An arginine-rich surface poses an awkward chemical problem. Each arginine ends in a charged group that needs water or a polar partner, yet its flat face and hydrocarbon stem can also pack against nonpolar side chains. The site on this target, a DUF3263 domain-containing protein from Actinomycetes, mixed such arginines with small hydrophobic patches, and a 94-residue minibinder had to accommodate both.

Target sequence: MTWLNPISIERLIDFAAAHPGPVVGAVDEAVRKDFGISPARYLQLLNRAIETPEALEHDPQTTYRLRRINEQRARTREARLGHL

Starting binder sequence: PPKYTEEEVNKAFYLFDALINGGDGAEEYVDPDEPITEEQVDRIVDLAKILLTGWREQGEDDDVEWVIDELKEYQKAFPNNEGLAELLEEIKKQ

Modelled complex:
């Protein structure tokens, strides 16, 4: 039960749906205002949230989009490192 | 006082993320289609020092662990990078 956690999976997904770009500039400020955390912390929380079944139940379209973005970033990272 | 402000740590994070994944690091664009260079690995190590120090001061243990995990992945790819090896050895001694 995460009632006592002010940063829920649903809030993270809803925020990501409303701000579909990189976490810089106005989005950086919005993260700090809405969640009271750093952009780095927000991204870690979001990346965990999108892998949960709760995220799929809440907003499957946003969750699948974010998962595809993360898969592409992982493939890019592997290519930059030359397959280790 | 803390060695780094939150803004200095965030700036280091944007560049760190861009060097790892490619893209916009706020102060420079990193081409995601190019292989990572030894010079970029050196920069990743320097930025990681800022992130580790700053996030420890802020009590962000999950973020610190994430940086350490990234450095271990880079050591596999660049086993001869002296700065990377030294940083990981220093972390073990903590």
């Amino acid at each position: 039960m995460t009632w006592l956690n002010p940063i829920s999976i649903e809030r993270l997904i809803d925020f990501a749906a409303a701000h579909p770009g990189p976490v810089v500039g106005a989005v950086d400020e919005a993260v700090r205002k809405d969640f009271g955390i750093s952009p780095a912390r927000y991204l870690q929380l979001l990346n965990r949230a999108i892998e949960t079944p709760e995220a799929l139940e809440h907003d499957p379209q946003t969750t699948y989009r974010l998962r595809r973005i993360n898969e592409q970033r992982a493939r890019t990272r592997e290519a930059r490192l030359g397959h280790l | 006082p803390p060695k780094y402000t939150e803004e200095e740590v965030n700036k280091a994070f944007y560049l760190f993320d861009a060097l790892i994944n490619g893209g916009d690091g706020a102060e420079e664009y990193v081409d995601p289609d190019e292989p990572i260079t030894e010079e970029q690995v050196d920069r990743i190590v320097d930025l990681a020092k800022i992130l580790l120090t700053g996030w420890r001061e802020q009590g962000e243990d999950d973020d610190v662990e994430w940086v350490i995990d990234e450095l271990k992945e880079y050591q596999k790819a660049f086993p001869n990078n002296e700065g990377l090896a030294e940083l990981l050895e220093e972390i073990k001694k903590q």

All structures and binding outcomes here were computed, not measured. A script chose the substitutions, and each candidate was built from and compared with the working design, meaning the best so far. Substitutions always refer to the binder.

## Candidate 1: P32T/D63Y

Carrying P32T/D63Y, the binder was predicted to bind less well than the starting design. The binder's loop residue P32 had only grazed target T76 and R80, as had D63, on helix 3, with target R41 and Q44. The variant could not be placed reliably, and neither substitution could be blamed alone. Both were dropped.

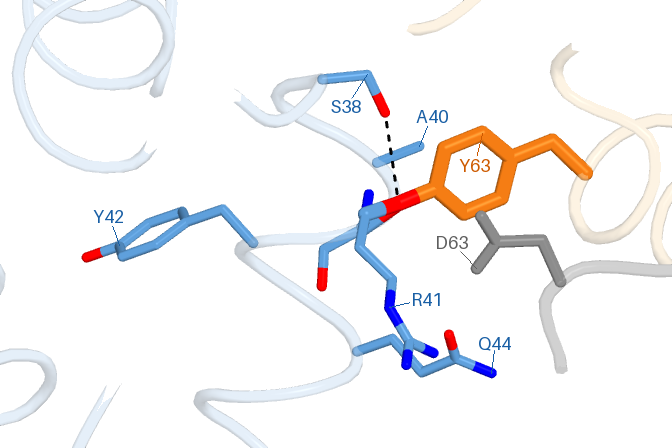
D63Y beside target S38, R41 and Q44, with the old side chain gray, the new one orange and target residues blue. Throughout, dashed lines are the polar contacts of just the one model drawn; a bond that most other predictions lack is treated as absent in the text.

## Candidate 2: I36F/A77E

The takeaway for I36F/A77E was that predicted binding deteriorated. Binder I36, in a loop, had shared a backbone hydrogen bond with target R80 and rested against R80 and L81; binder A77, on helix 3, also met L81. No dependable pose emerged, but a bulkier ring or a charge beside that leucine could have disturbed the fit.

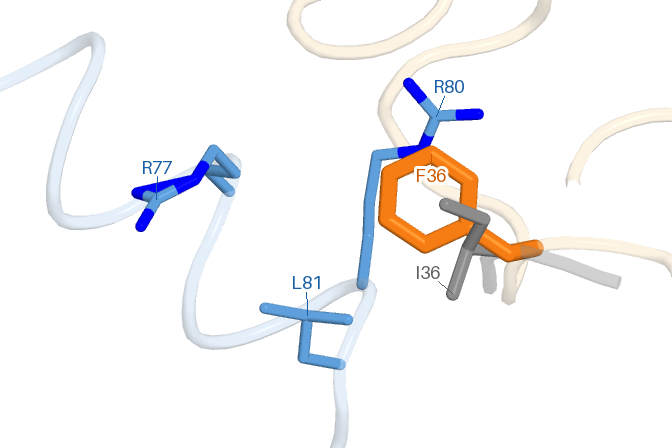
I36F near target R77, R80 and L81.

## Candidate 3: D62E

D62E rendered the binder neither more nor less potent in the predictions, and was not kept. Binder D62, on helix 3, had formed a salt bridge with target R48. Glutamate preserved the charge with a longer reach, which may explain the tolerance, although its placement was uncertain.

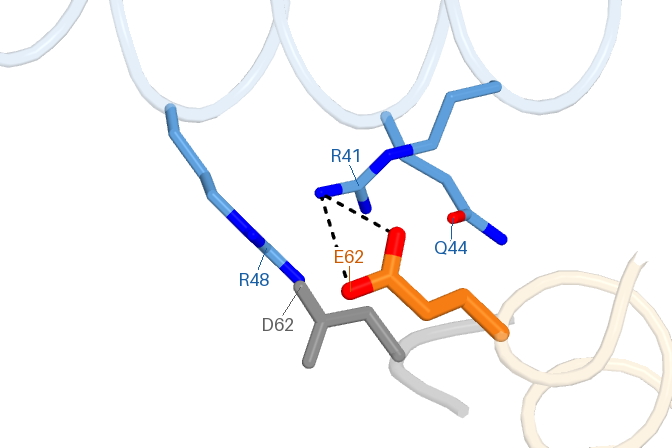
D62E with target R41, Q44 and R48.

## Candidate 4: L19E/D63S

The binder bearing L19E/D63S underperformed the working design in computed binding. Binder L19, on helix 1, had made a backbone hydrogen bond to target R80, while binder D63 had only skimmed the target. Glutamate retained those backbone atoms, so any harm at position 19 might have come from poorer local packing. Without a trustworthy pose, the cause stayed open.

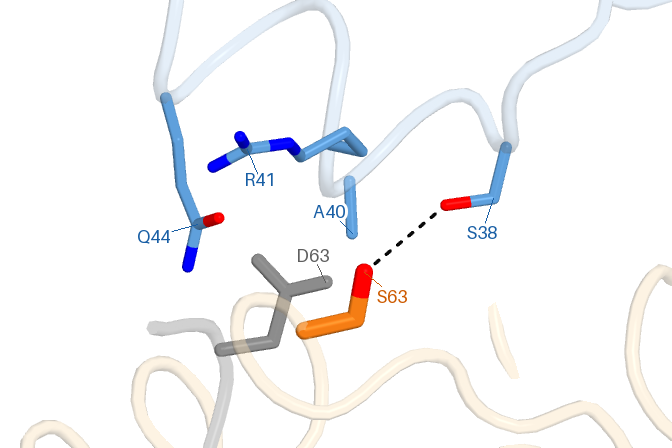
D63S among target S38, A40, R41 and Q44.

## Candidate 5: E70Q

With E70Q, the binder was essentially unchanged in predicted binding, and the working design stood. The salt bridge from binder E70, on helix 3, to target R77 dwindled to a glancing contact. Binder I20 gained a backbone hydrogen bond to target R80 as binder D31 lost its own, and binder E60 lost its salt bridge to target R41. The charge at position 70 appeared dispensable, perhaps because exposed ion pairs compete with water.

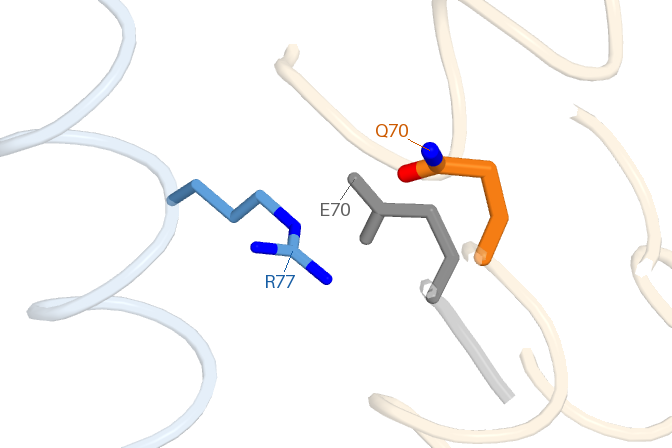
E70Q next to target R77.

## Candidate 6: P32Y

For P32Y, the result was weaker modelled binding. The proline's faint contacts with target T76 and R80 did not explain this, and the variant's pose was unresolved. Proline restricts backbone motion, so it may have held the binder's loop in shape, a reading also compatible with candidate 1.

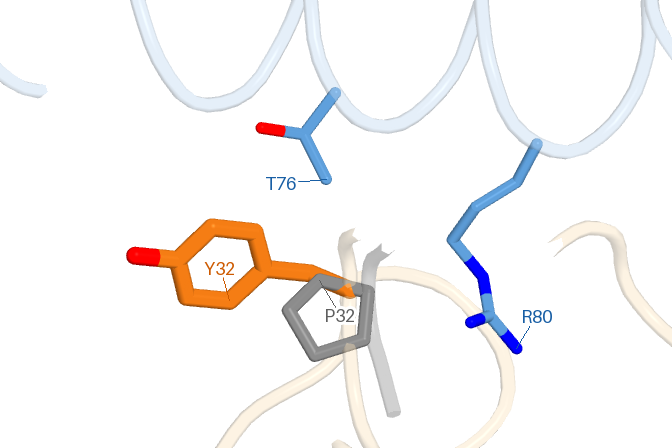
P32Y near target T76 and R80.

## Candidate 7: I36D/F78V

I36D/F78V left the binder with lower predicted potency. Binder I36 had nestled against target R80 and L81, while the binder's loop residue F78 just reached L81. No reliable structure was obtained. Aspartate might seem a natural partner for arginine, but the pair of substitutions plausibly stripped nonpolar cover from the neighbouring leucine.

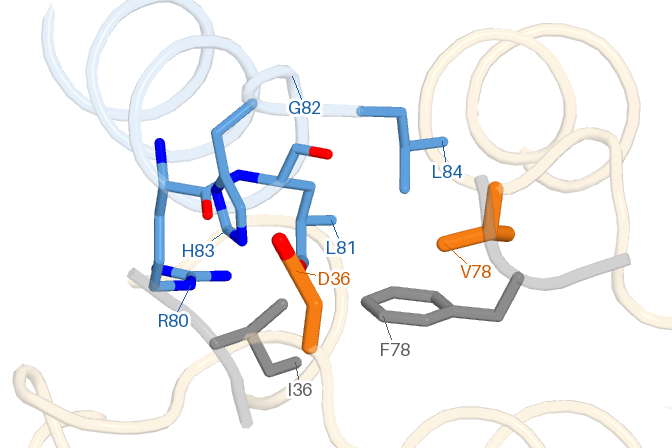
I36D/F78V alongside target R80, L81, H83 and L84.

## Candidate 8: F13D/E70N

The F13D/E70N candidate fell short of the working design in predicted binding. Binder F13, on helix 1, had covered target A40 and L43, and binder E70 had paired with target R77. Because E70Q had been tolerated, suspicion fell on putting a charge against the hydrophobic patch. That remained an inference, as F13D was not isolated and the new pose was doubtful.

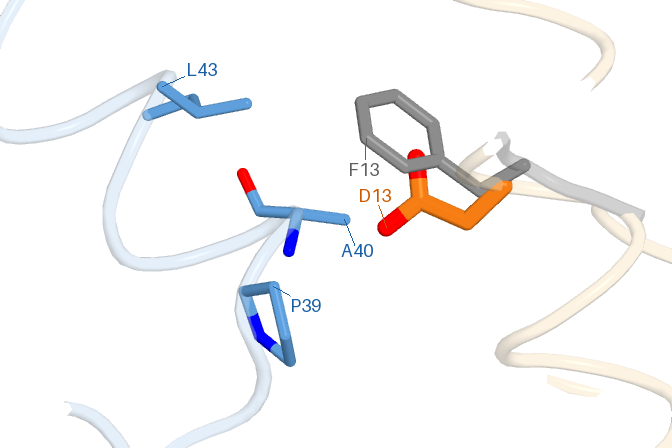
F13D laid onto the earlier design's pose, with target P39, A40 and L43.

## Candidate 9: K76D

Carrying K76D, the binder was expected to bind about as well as the working design. Neither residue at this helix 3 position made a lasting target contact, which probably explained why reversing the charge mattered so little. The lysine stayed.

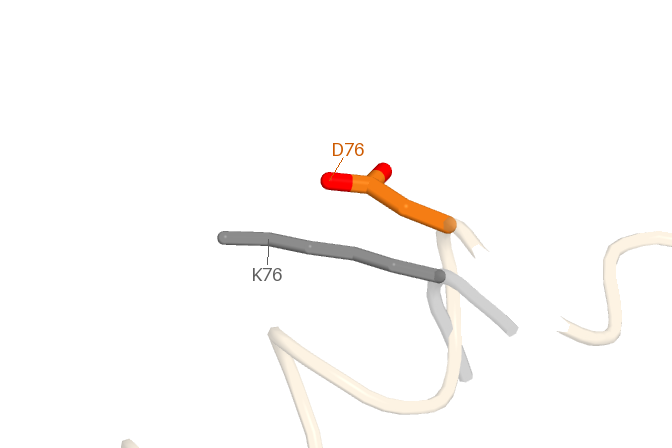
K76D, with no target residue close enough to be drawn.

## Candidate 10: E60Q/A77I

The takeaway for E60Q/A77I was that computed binding held steady. In a binder loop, Q60 only brushed target R41, where E60 had made a salt bridge. Binder I77 leaned on target L81 as alanine had. Unless the effects cancelled, neither that ion pair nor the added bulk counted for much. Neither substitution was retained.

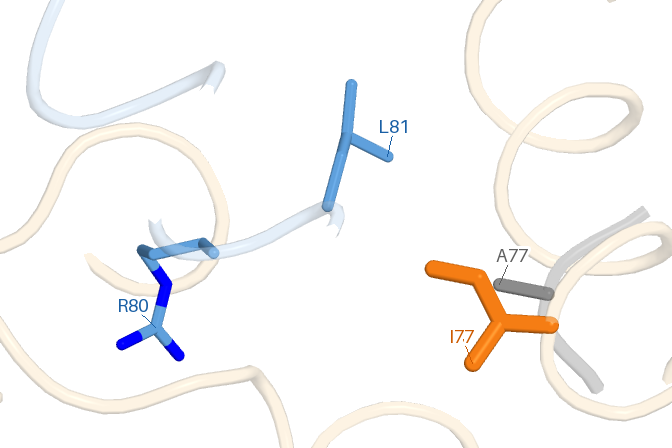
A77I near target R80 and L81, with the old binder laid onto the new pose.

## Candidate 11: D62E/E70Y

D62E/E70Y made the binder more potent in the predictions, and this became the working design. Binder E62 lay against target R41 and formed a salt bridge with it, replacing the aspartate's link to R48. Binder Y70 packed against target R77 in place of an ion pair.

Elsewhere, binder N10 gained hydrogen bonds to target D28 and R32, and binder Y14 traded target P39 for V23. The links from binder D31 to target R80 and from binder E60 to target R41 disappeared. Since D62E alone had been neutral, the gain probably came from tyrosine, whose ring suits an arginine's flat face and stem, or from the combination.

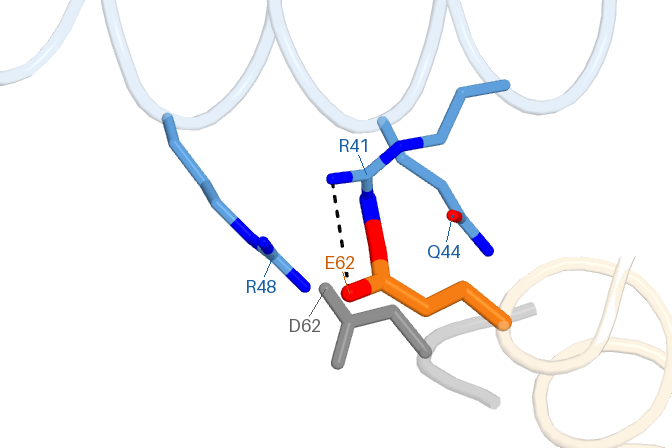
D62E beside target R41, Q44 and R48.

## Candidate 12: I36L

The binder bearing I36L underperformed the new working design in modelled binding. Leucine kept the backbone hydrogen bond to target R80 and the packing against R80 and L81, but lost the contact that isoleucine made in this design with target L84. The two side chains are isomers, so shape seemed to matter beyond hydrophobicity.

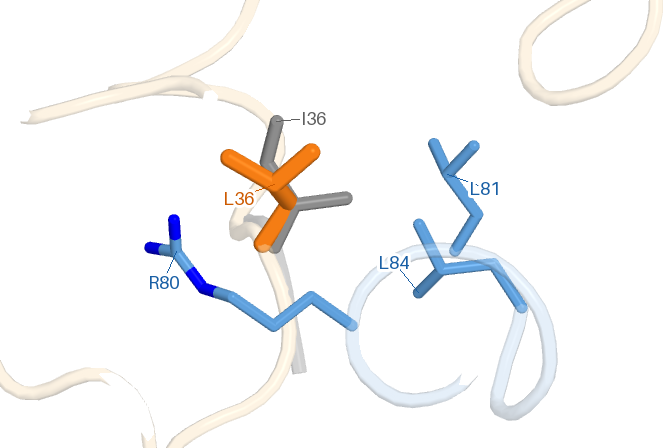
I36L with target R80, L81 and L84.

## Candidate 13: I36Y

With I36Y, the binder was severely impaired in predicted binding. No credible pose replaced the isoleucine's fit against target R80, L81 and L84. Tyrosine was plausibly too large, and a need for isoleucine's particular shape would also fit the phenylalanine, aspartate and leucine variants.

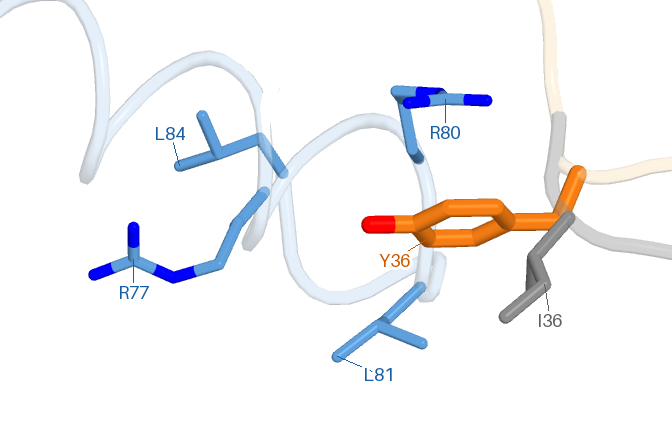
I36Y among target R77, R80, L81 and L84.

## Candidate 14: N21Y

For N21Y, predicted binding stayed about level. Binder N21, on helix 1, had touched target R73 and hydrogen-bonded to R77, whereas tyrosine rested against both. Binder D31 regained its backbone hydrogen bond to target R80, and binder E73 formed a salt bridge with target R77. Gains and losses apparently balanced, and the asparagine remained.

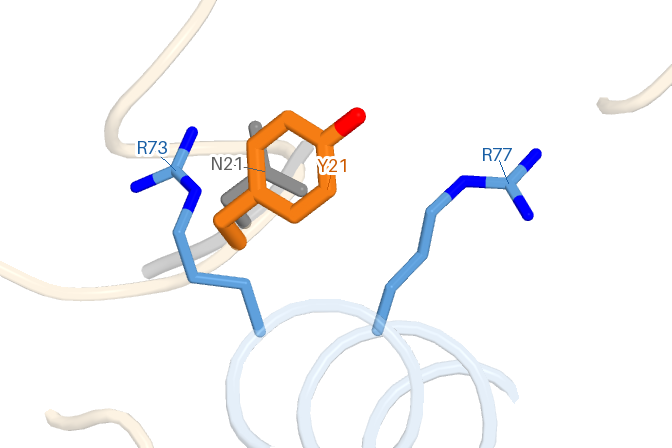
N21Y beside target R73 and R77.

## Candidate 15: F13P/P35T

F13P/P35T rendered the binder far less potent by computation. Binder F13 had sat against target P39 and A40, and the binder's loop residue P35 against target H83. Proline at position 13 removed an aromatic surface and could have distorted helix 1, but the pose was indeterminate and P35T may have contributed.

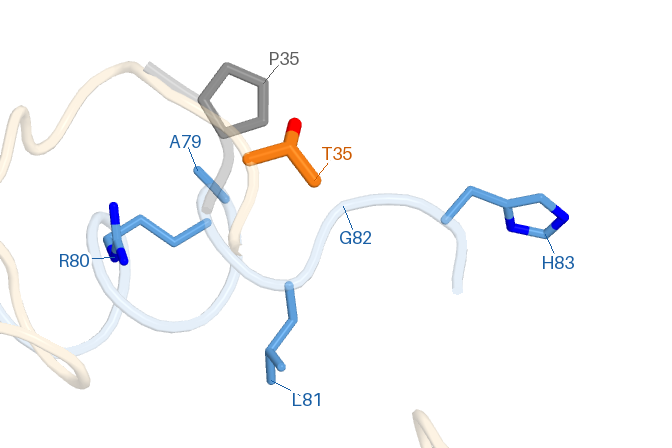
P35T near target R80, L81 and H83.

## Candidate 16: D63L

The D63L candidate outperformed the working design in predicted binding by a wide margin, and was kept. Binder D63 had hydrogen-bonded to target S38 and touched R41; leucine instead spread across target A40, R41 and Q44. Binder Y14 returned to target P39 and lost a hydrogen bond to the V23 backbone, while binder N10 lost its bonds to target D28 and R32.

Covering the alanine and the neighbouring hydrocarbon stems, without the cost of dehydrating a carboxylate, apparently outweighed those losses. Tyrosine and serine had appeared here only alongside other substitutions, so their own effects were unknown.

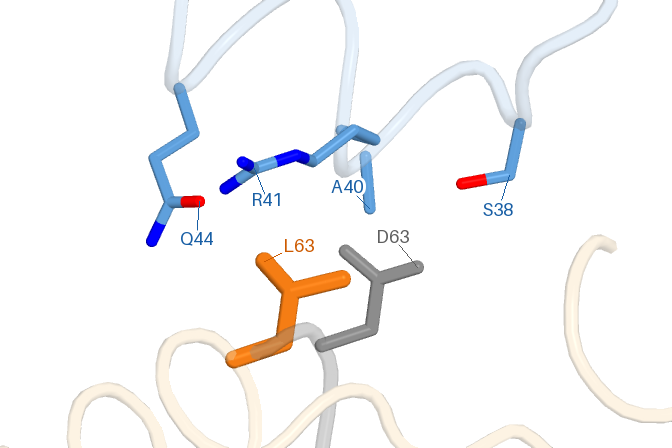
D63L with target S38, A40, R41 and Q44.

## What the predictions favored

The best design overall carried D62E/D63L/E70Y and was predicted to bind far better than the start, with a confidently modelled interface.

Final binder sequence: PPKYTEEEVNKAFYLFDALINGGDGAEEYVDPDEPITEEQVDRIVDLAKILLTGWREQGEDELVEWVIDYLKEYQKAFPNNEGLAELLEEIKKQ

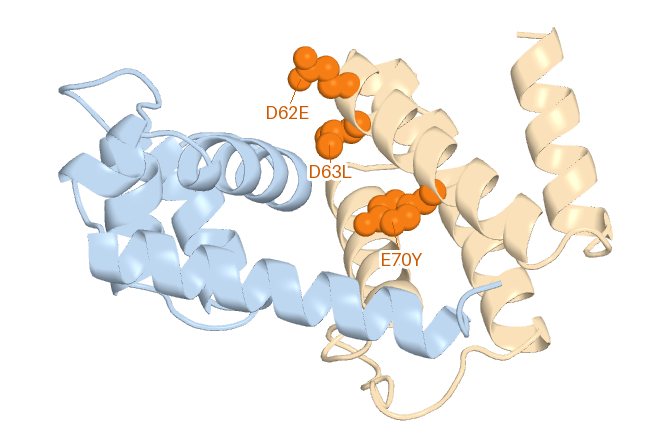
The whole final complex, with the target pale blue, the binder pale orange and the side chains changed by D62E/D63L/E70Y as orange spheres.

Despite the site's positive charge, the predictions favored well-fitted packing. On binder helix 3, that meant leucine at 63 against target A40, R41 and Q44, and tyrosine at 70 against target R77, together with glutamate at 62, which finally bridged target R41 and R48. They also favored keeping binder I36 against target R80 and L81, P32 in its loop and, less certainly, F13 over target P39, A40 and L43. Binder Y14, D17 and Y74 met target D28, R73 and L81 respectively, but were never varied.

The predictions argued against reshaping binder position 36 or replacing the loop proline at 32. Paired substitutions also cautioned against proline within helix 1 and acids facing hydrophobic patches. Salt bridges from binder positions 60 and 70 appeared expendable, so a nearby target arginine was not reason enough to choose an acidic side chain.